# Nanobody design against a Listeria AraC family regulator

The starting design was a 118-residue nanobody (VHH) with no reliably predicted position on its target, an AraC family transcriptional regulator from Listeria. The target sequence may cover only one domain of that protein.

Target sequence: MQRKVEEINRLVRDGRLWFDFDISSFNGHELEIIGGIDLSYFYEIEIKFSNVCFLSGYTSLHIDTSKDFLFAHKDSYETSRMNLPKVRDNSCVFEFKTDDIDDLPFIVMAEQIEYKYERVNL

Starting nanobody: EVQLVESGGGLVQPGGSLTLSCAASGSLDGLRRLAWYRQAPGKKRELVAGINGSGKTAYMDSVKGRFTISRDNAKNSVYLQMNSLRAEDTAVYYCAAKGRHFPRIKYWGQGTLVTVSS

Structure prediction before any mutation:
Amino acid sequence: MQRKVEEINRLVRDGRLWFDFDISSFNGHELEIIGGIDLSYFYEIEIKFSNVCFLSGYTSLHIDTSKDFLFAHKDSYETSRMNLPKVRDNSCVFEFKTDDIDDLPFIVMAEQIEYKYERVNL
Amino acid sequence: EVQLVESGGGLVQPGGSLTLSCAASGSLDGLRRLAWYRQAPGKKRELVAGINGSGKTAYMDSVKGRFTISRDNAKNSVYLQMNSLRAEDTAVYYCAAKGRHFPRIKYWGQGTLVTVSS
């Protein structure tokens, strides 16, 4: 889980000056988001969260690629200090930091994170 | 509502230079993603260069080292300096902007034609 988060941060940030994410689908328990430098024409990464129990934030995410943007939190004391949701058993709180004016993060509480790195034309 | 108007296109010889300008009808401070796209005949529109709200820039590999994007917030303008032009750079060039909280490019200019020909 932590390794996948580190891999996503590297793939999104490496050699890039910006990156955006959109929600692709949500069926009440599985969330899929797509990411790229130009979502008008293609995406380069798809992230899937399984057994989602909490979701908040804007539906379009603008990423500051100068630093890590994706974090996984398992410690409820840590999330409480950061005004993030309290972690449930078998879950992580996944935080997407954005470069929006109001600094509102995108938050997913889920049991698993998976990703696929592949360019797909839209 | 923001309007984008491109200028500076024209006919130029290979190896030459052009500066494209894009004037915005509003403040650029609220626009987080500004970009130049191009569309050659028979091809899809492609991203050429972008600049974000913090002033960071990105370039497609085919133009890296030859093209420079910049912005001037005081003049509400975005520029594309094109050097060492090649025949394959011939295209209509579009200024584009992504609105705040929108997942797609929201504002497009009308385009300006650049022709690189001997």
């Amino acid at each position: 889980m932590q390794r996948k988060v580190e891999e996503i941060n590297r793939l999104v940030r490496d050699g890039r000056l910006w990156f955006d994410f959109d929600i692709s689908s949500f069926n009440g328990h599985e969330l899929e988001i797509i990411g790229g430098i130009d979502l008008s024409y293609f995406y380069e990464i798809e992230i899937k969260f399984s057994n989602v129990c909490f979701l908040s934030g804007y539906t379009s995410l603008h990423i500051d690629t100068s630093k890590d943007f994706l974090f996984a939190h398992k410690d409820s004391y840590e999330t409480s200090r950061m005004n993030l949701p309290k972690v449930r058993d078998n879950s992580c709180v996944f935080e997407f930091k954005t470069d929006d004016i109001d600094d509102l993060p995108f938050i997913v509480m889920a049991e698993q994170i998976e990703y696929k790195y592949e360019r797909v034309n839209l | 509502e923001v309007q984008l108007v491109e200028s500076g296109g024209g006919l130029v010889q290979p190896g030459g230079s052009l500066t494209l300008s894009c004037a915005a009808s509003g403040s650029l401070d609220g626009l987080r993603r500004l970009a130049w796209y191009r569309q050659a005949p028979g091809k899809k529109r492609e991203l050429v260069a972008g600049i974000n709200g913090s002033g960071k820039t990105a370039y497609m590999d085919s133009v890296k080292g030859r093209f420079t994007i910049s912005r001037d917030n005081a003049k509400n303008s975005v520029y594309l300096q094109m050097n060492s032009l090649r025949a394959e750079d011939t295209a209509v060039y579009y200024c584009a902007a992504k609105g705040r909280h929108f997942p797609r490019i929201k504002y497009w200019g009308q385009g300006t034609l650049v022709t690189v020909s001997s």

All structures and outcomes here were computed rather than measured, and real binding may differ. Residues are numbered sequentially along each chain, not by an antibody scheme. Each mutant was built from and compared with the parent, meaning the best design up to that point. Target residues are identified as such, and all others belong to the nanobody.

## 1. G50D+N52V+F102H+R104Y

G50D+N52V+F102H+R104Y underperformed the starting design in silico. The changes put an acid and a branched hydrophobic residue into CDR2, and swapped a ring and removed a positive charge in CDR3. Neither design settled convincingly on the target, so no contacts could explain the difference. The parent stayed the same.

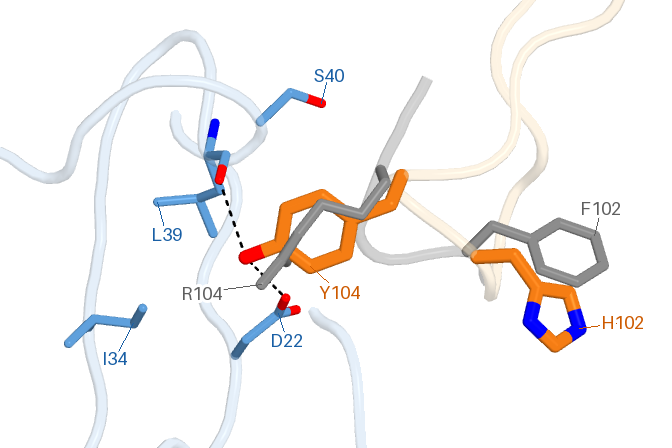
R104Y and F102H with target D22, I34, L39 and S40, showing old side chains in gray, new ones in orange and target residues in blue. These views use one predicted model apiece and draw its polar contacts as dashes; the text counts only contacts that most of the models share.

## 2. R32Y

R32Y, in CDR1, outperformed the parent in silico by a wide margin. The nanobody now took up a defined position, with Y32 resting against target H62, a strand residue, and hydrogen bonding to target D99 in a loop. Tyrosine probably suited this spot because it offered a flat ring and a polar tip with less flexibility than arginine. The change was carried forward.

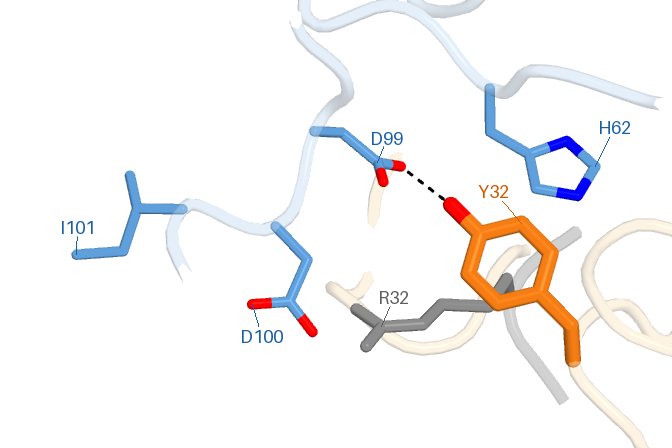
R32Y with target H62, D99, D100 and I101.

## 3. H101Y

The CDR3 mutant H101Y underperformed in silico. H101 had lain against target Y58 and hydrogen bonded to target D103 and the target S60 backbone, while its own backbone bonded to target H62. Tyrosine kept only the contact with target Y58. Elsewhere, Y32 and R100 lost their polar links to target D99, though P103 and R104 gained contacts. The larger ring seemed unable to reproduce histidine's bonding geometry, and H101 was retained.

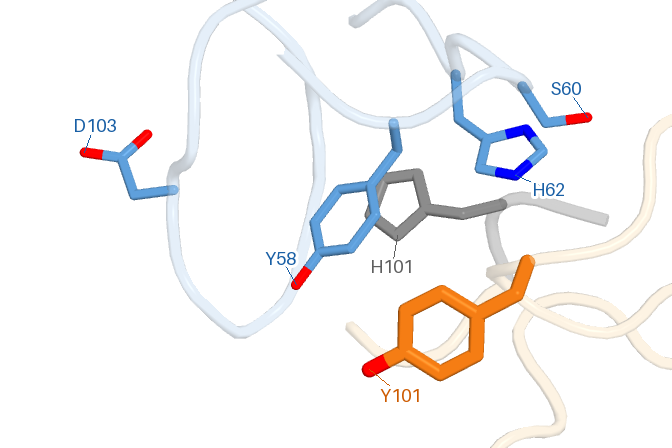
H101Y with target Y58, S60, H62 and D103.

## 4. H101L

With H101L, the design underperformed the parent badly in silico. It could no longer be placed reliably on the target. Leucine has neither an aromatic ring to set against target Y58 nor polar atoms for target S60 and D103, which may explain why it fared worse than tyrosine. It was discarded.

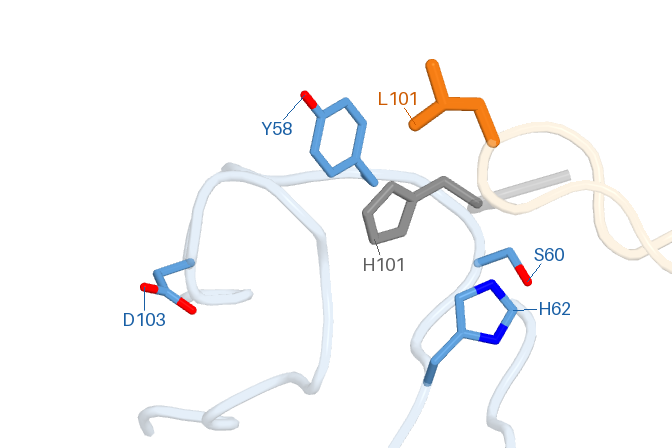
H101L with target Y58, S60, H62 and D103.

## 5. A58Q

A58Q, in CDR2, outperformed the parent in silico. Alanine had reached only target W18. Glutamine extended along target R16, W18 and I37 and hydrogen bonded to the backbone of target L17 and W18. Its length probably filled space around the tryptophan while its amide satisfied exposed backbone groups. A58Q joined R32Y in the parent.

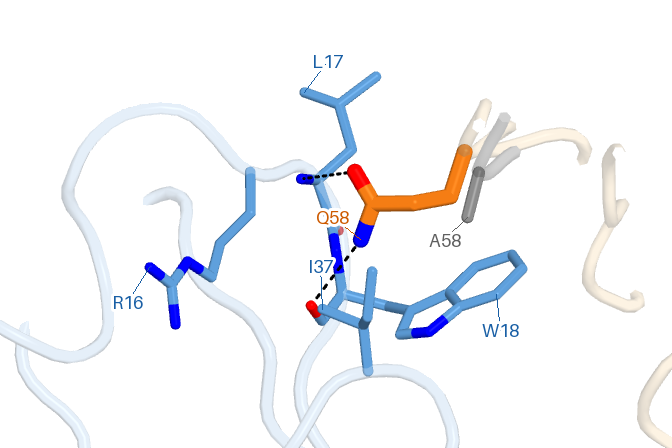
A58Q with target R16, L17, W18 and I37.

## 6. K56T+T57D+K98S+F102L

K56T+T57D+K98S+F102L underperformed heavily in silico and was dropped. Position 56 traded a salt bridge with target D64 for contact with target L17, and S98 lost the lysine's slight touch on target H62. D57 and L102 remained marginal. P103 and R104 gained contact with target D22, but N52, Q58 and R100 drew away from target W18, I37 and H62, respectively. The loss could not be assigned to any single change.

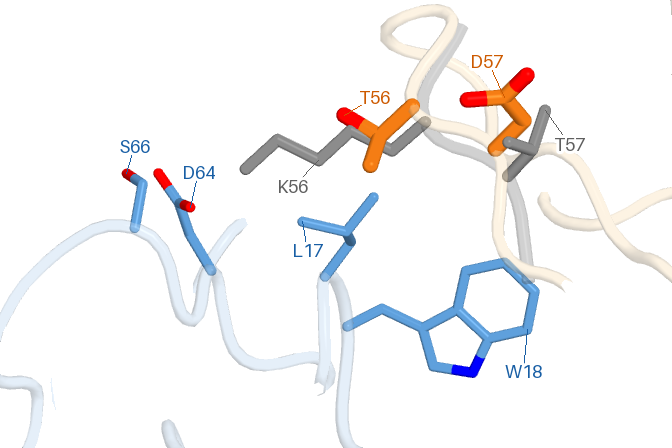
K56T and T57D with target L17, W18, D64 and S66.

## 7. L31I+K56I+H101Y+F102E

The mutant L31I+K56I+H101Y+F102E outperformed the parent in silico, and all four changes were carried forward. I31 stayed off the interface. I56 gave up the salt bridge to target D64 for a hydrophobic contact with target L17, and the E102 backbone hydrogen bonded to target S60, which phenylalanine had only grazed. Y101 again kept just its contact with target Y58.

Nearby, K98 bonded to target H62, P103 met target D22 and R104 formed a salt bridge with that same acid. R100 lost its salt bridges, and N52 left target W18. Since H101Y alone had been harmful, the other changes presumably compensated for it, though none was isolated here.

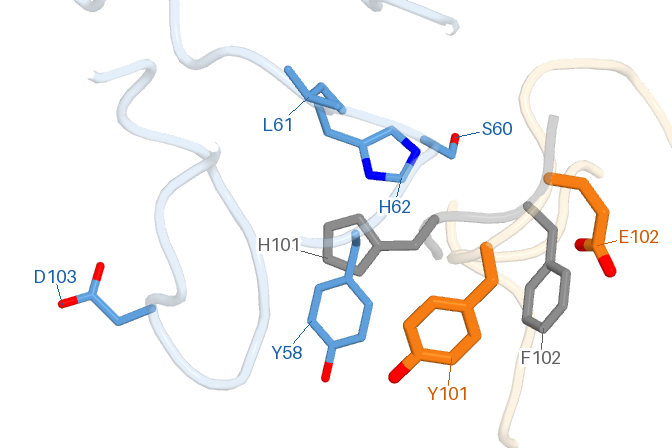
H101Y and F102E with target Y58, S60, L61, H62 and D103.

## 8. G50L+K98Y

In silico, G50L+K98Y underperformed by a large margin. In the parent, G50 had sat just within reach of target W18 and K98 had hydrogen bonded to target H62, whereas the mutant had no dependable placement. Added bulk at either site may have crowded the interface. Neither change was kept.

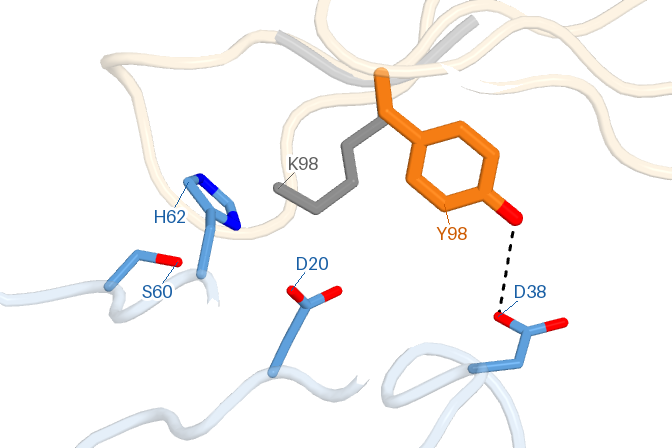
K98Y with target D20, D38, S60 and H62.

## 9. D29S+R33K+S54G+P103V

D29S+R33K+S54G+P103V underperformed the parent in silico. Positions 29 and 54 made no lasting contact before or after. K33 stayed against target W18 but lost the arginine's salt bridge to target D20, which paired with K98 instead. V103 touched target L39 and S60 as well as the proline's partner, target D22.

Those and other gains may have been outweighed by losses: the hydrogen bonds from Q58 to the target L17 backbone and from K98 to target H62, and the contact of W108 with target Y41. The parent was retained.

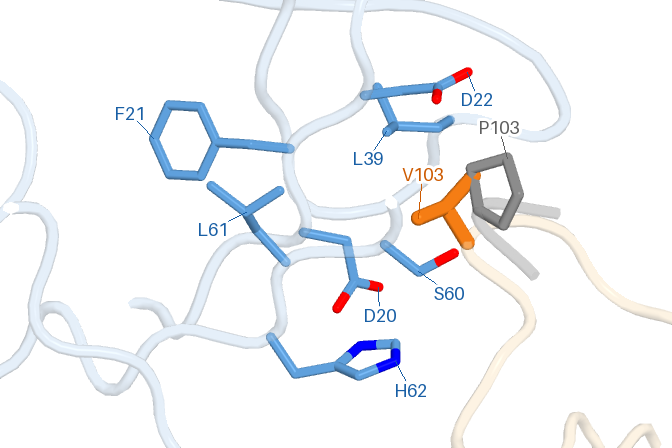
P103V with target D20, D22, L39, S60 and neighboring residues.

## 10. Q58L+R104G

The pair Q58L+R104G strongly underperformed in silico and was set aside. Leucine preserved the contacts with target W18 and I37 but could not bond to the target L17 backbone. Glycine lost R104's salt bridge to target D22 and its bond to the target L39 backbone, and only brushed target S40. I105 and W108 also lost their holds on target S40 and Y41. Both changes removed polar anchors, so either could have been responsible.

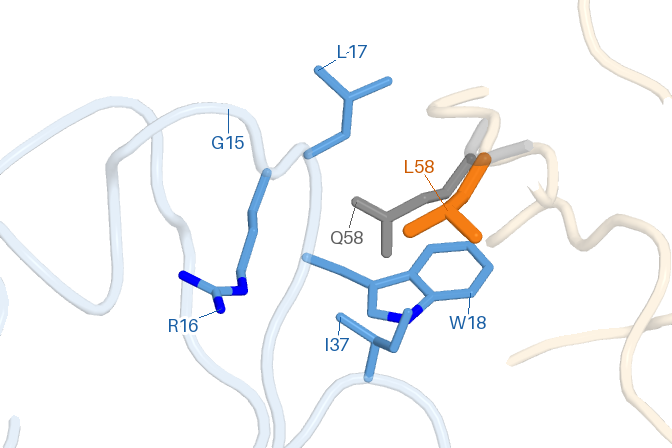
Q58L with target G15, R16, L17, W18 and I37.

## 11. R33Y+N52G

R33Y+N52G underperformed the parent severely in silico. R33 had leaned on target W18 and paired with target D20, while N52 had lightly touched target D99. The mutant found no clear position on the target. The lost charge, the new ring or a looser CDR2 might each have contributed, and both changes were dropped.

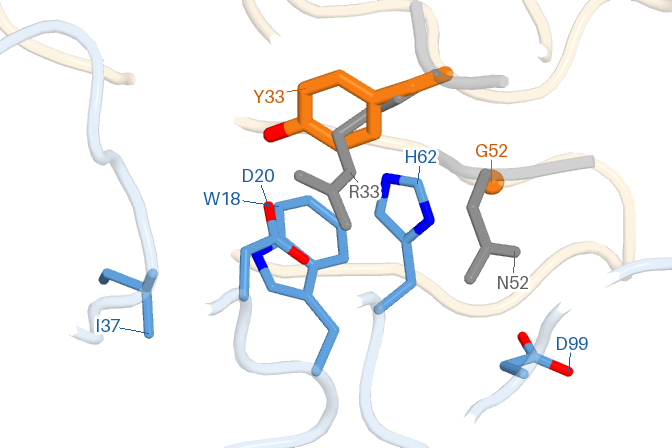
R33Y and N52G laid onto the parent's pose, with target W18, D20, I37, H62 and D99.

## 12. Y32R+R33Y+I56L+R100K

Carrying Y32R+R33Y+I56L+R100K, the nanobody greatly underperformed in silico. The parent had set Y32 against target H62 and D99, R33 against target W18 and D20, I56 against target L17 and R100 against target I101. No trustworthy arrangement remained in the mutant, which was discarded. Undoing R32Y was a plausible cause given mutant 2, although R33Y had also featured in an earlier loss.

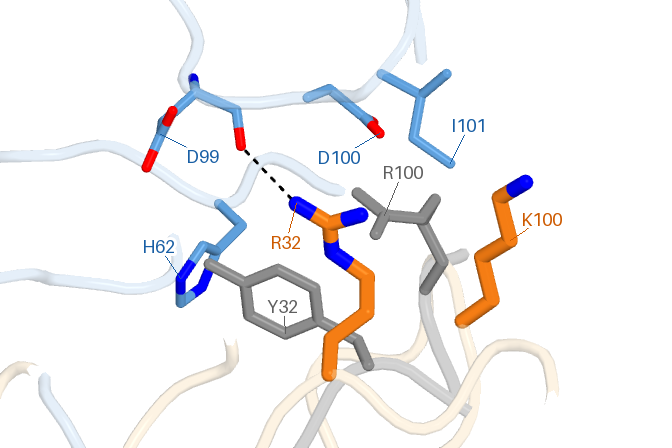
Y32R and R100K with target H62, D99, D100 and I101.

## 13. R33M+Q58F+E102T+P103K

R33M+Q58F+E102T+P103K underperformed by a wide margin in silico. The changes removed the charge that had paired with target D20 and the amide that had bonded to the target L17 backbone. They also altered the CDR3 stretch facing target S60 and D22, where proline may have held the loop's shape. With the mutant's position uncertain, these effects could not be separated, and the parent stood.

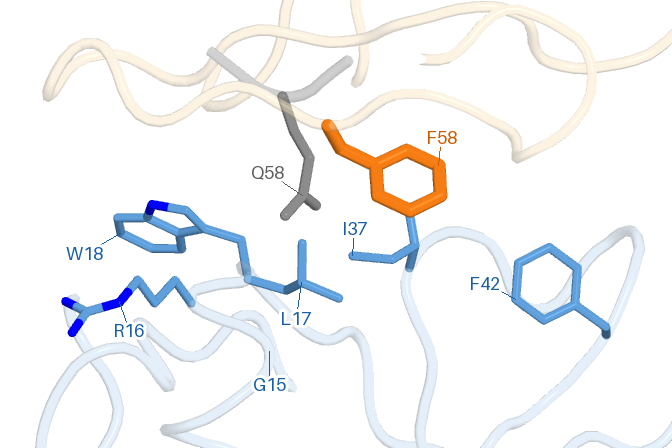
Q58F with target G15, R16, L17, W18, I37 and F42.

## 14. I105V

I105V, in CDR3, underperformed sharply in silico. Valine kept the backbone hydrogen bond to target S40, and the only contact lost was the bond from neighboring R104 to the target L39 backbone. Isoleucine may have helped brace the loop, but the contacts did not account for so large an effect. I105 stayed.

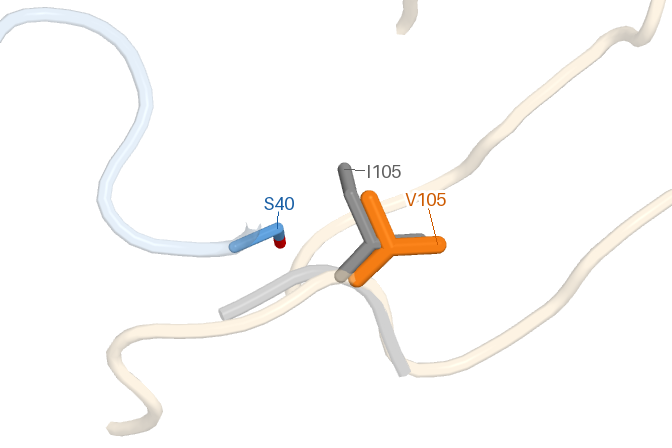
I105V with target S40.

## 15. N52S

The CDR2 change N52S underperformed the parent heavily in silico and was not kept. Asparagine had only skimmed target D99, and serine made no persistent contact. K98 also lost its hydrogen bond to target H62. These small differences left the size of the drop unexplained, though a role for asparagine in shaping CDR2 was possible.

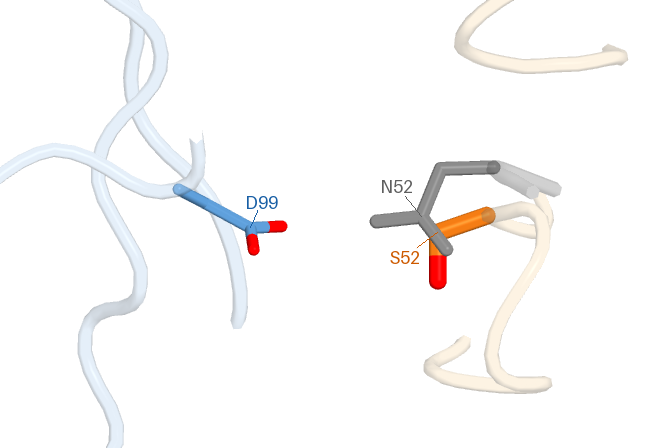
N52S with target D99.

## 16. R33E+Q58F

R33E+Q58F greatly underperformed in silico. E33 still lay against target W18 but put a negative charge beside target D20, where there had been a salt bridge. F58 kept contact with target W18 and I37 but lost the bond to the target L17 backbone, and K98 shifted from target H62 to target D20. Charge repulsion and the missing amide were both plausible causes. The parent was unchanged.

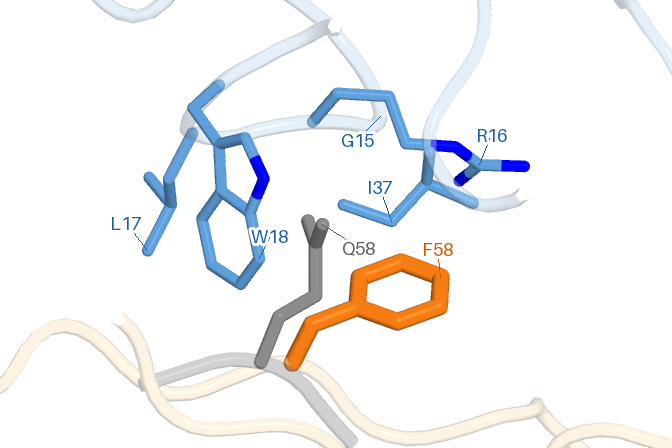
Q58F with target G15, R16, L17, W18 and I37.

## 17. G50D

On its own, G50D underperformed the parent by a long way in silico. Aspartate pressed against target W18, which glycine had scarcely reached. Y32 lost its bond to target D99 and K98 moved from target H62 to target D20, while R33 and P103 picked up contacts. Together with the loss involving G50L, this suggested little room for a side chain beside the tryptophan. Glycine was retained.

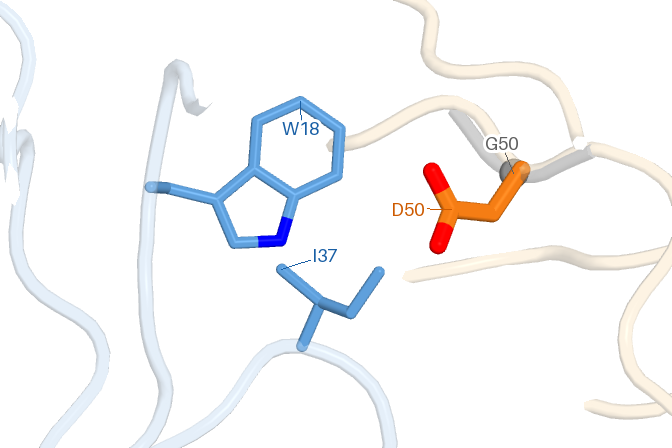
G50D with target W18 and I37.

## 18. E102S

In silico, E102S strongly underperformed the parent. The hydrogen bond from this residue's backbone to target S60 faded to a slight touch. K98 lost its bond to target H62, and R104 let go of target L39 and S40. Because serine has the same backbone atoms, glutamate probably acted indirectly by favoring a suitable CDR3 conformation. E102 stayed.

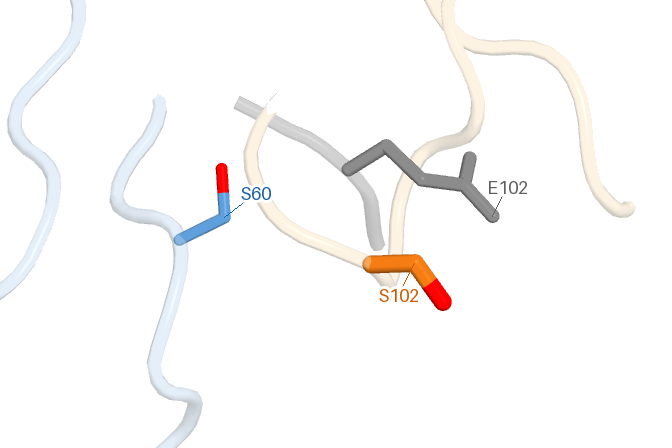
E102S with target S60.

## 19. R33T+Y101H

R33T+Y101H outperformed the parent in silico, and both changes were kept. The restored H101 stayed against target Y58 and regained its hydrogen bonds to target D103 and the target S60 backbone. T33 gave up the salt bridge to target D20 and only grazed target W18 and H62. N52 now met target W18 and bonded to target H62, and L47 reached target I37, while Y32 and K98 lost their bonds to target D99 and H62, respectively.

Mutant 3 made histidine a likely contributor, and the smaller threonine may have made room for N52, but neither change was tested alone in this parent.

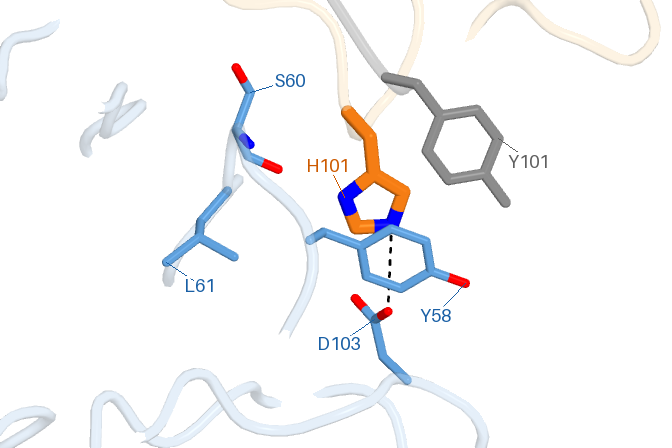
Y101H with target Y58, S60, L61 and D103.

## The best design

Mutant 19 was the best design overall. It far outperformed the start in silico and had a confidently predicted interface. Its net changes were L31I+R32Y+R33T+K56I+A58Q+F102E.

Final sequence: EVQLVESGGGLVQPGGSLTLSCAASGSLDGIYTLAWYRQAPGKKRELVAGINGSGITQYMDSVKGRFTISRDNAKNSVYLQMNSLRAEDTAVYYCAAKGRHEPRIKYWGQGTLVTVSS

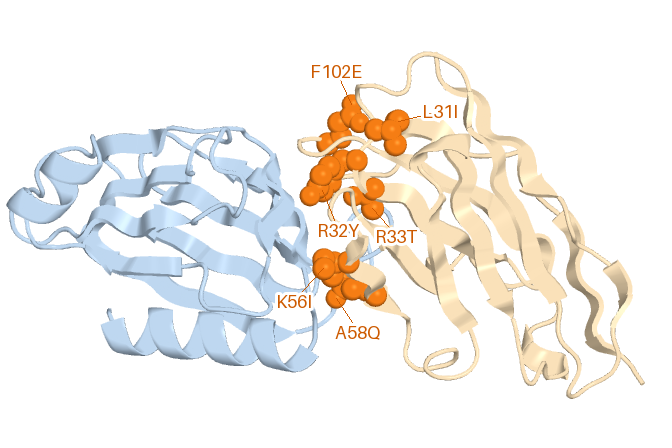
The whole final complex, with the target in pale blue, the nanobody in pale orange and side chains that differ from the start as orange spheres.

## What this target wants from a binder

The predictions favored a tyrosine at position 32 against target H62, and a glutamine at 58 that could both lie along target W18 and bond to the nearby backbone. Each improved the design on its own. Around the same tryptophan, the favored arrangement had glycine at 50, asparagine at 52 and a hydrophobic isoleucine at 56, although the isoleucine was never tested alone.

In CDR3, the best design met the target's acids with positive charges: K98 at target D20, R100 at target D103 and R104 at target D22. The predictions preferred histidine at 101, where it combined ring contact with hydrogen bonds, along with glutamate at 102 and isoleucine at 105, both perhaps for loop shape. P103 rested on target D22 and S60. Framework residues Y37, R45, L47 and W108, which were never varied, covered the target loop containing I37, D38 and Y41.

The predictions disfavored leucine at 101, added bulk or charge at 50, and shorter side chains at 52, 102 or 105. Hydrophobic replacements for Q58, an acid or a tyrosine at 33, and loss of K98, P103 or R104 appeared only in losing combinations, so the evidence against each was weaker. Not every salt bridge needed preserving, since those from K56 and R33 were given up in mutants that improved, whereas some residues with little direct contact tolerated change poorly.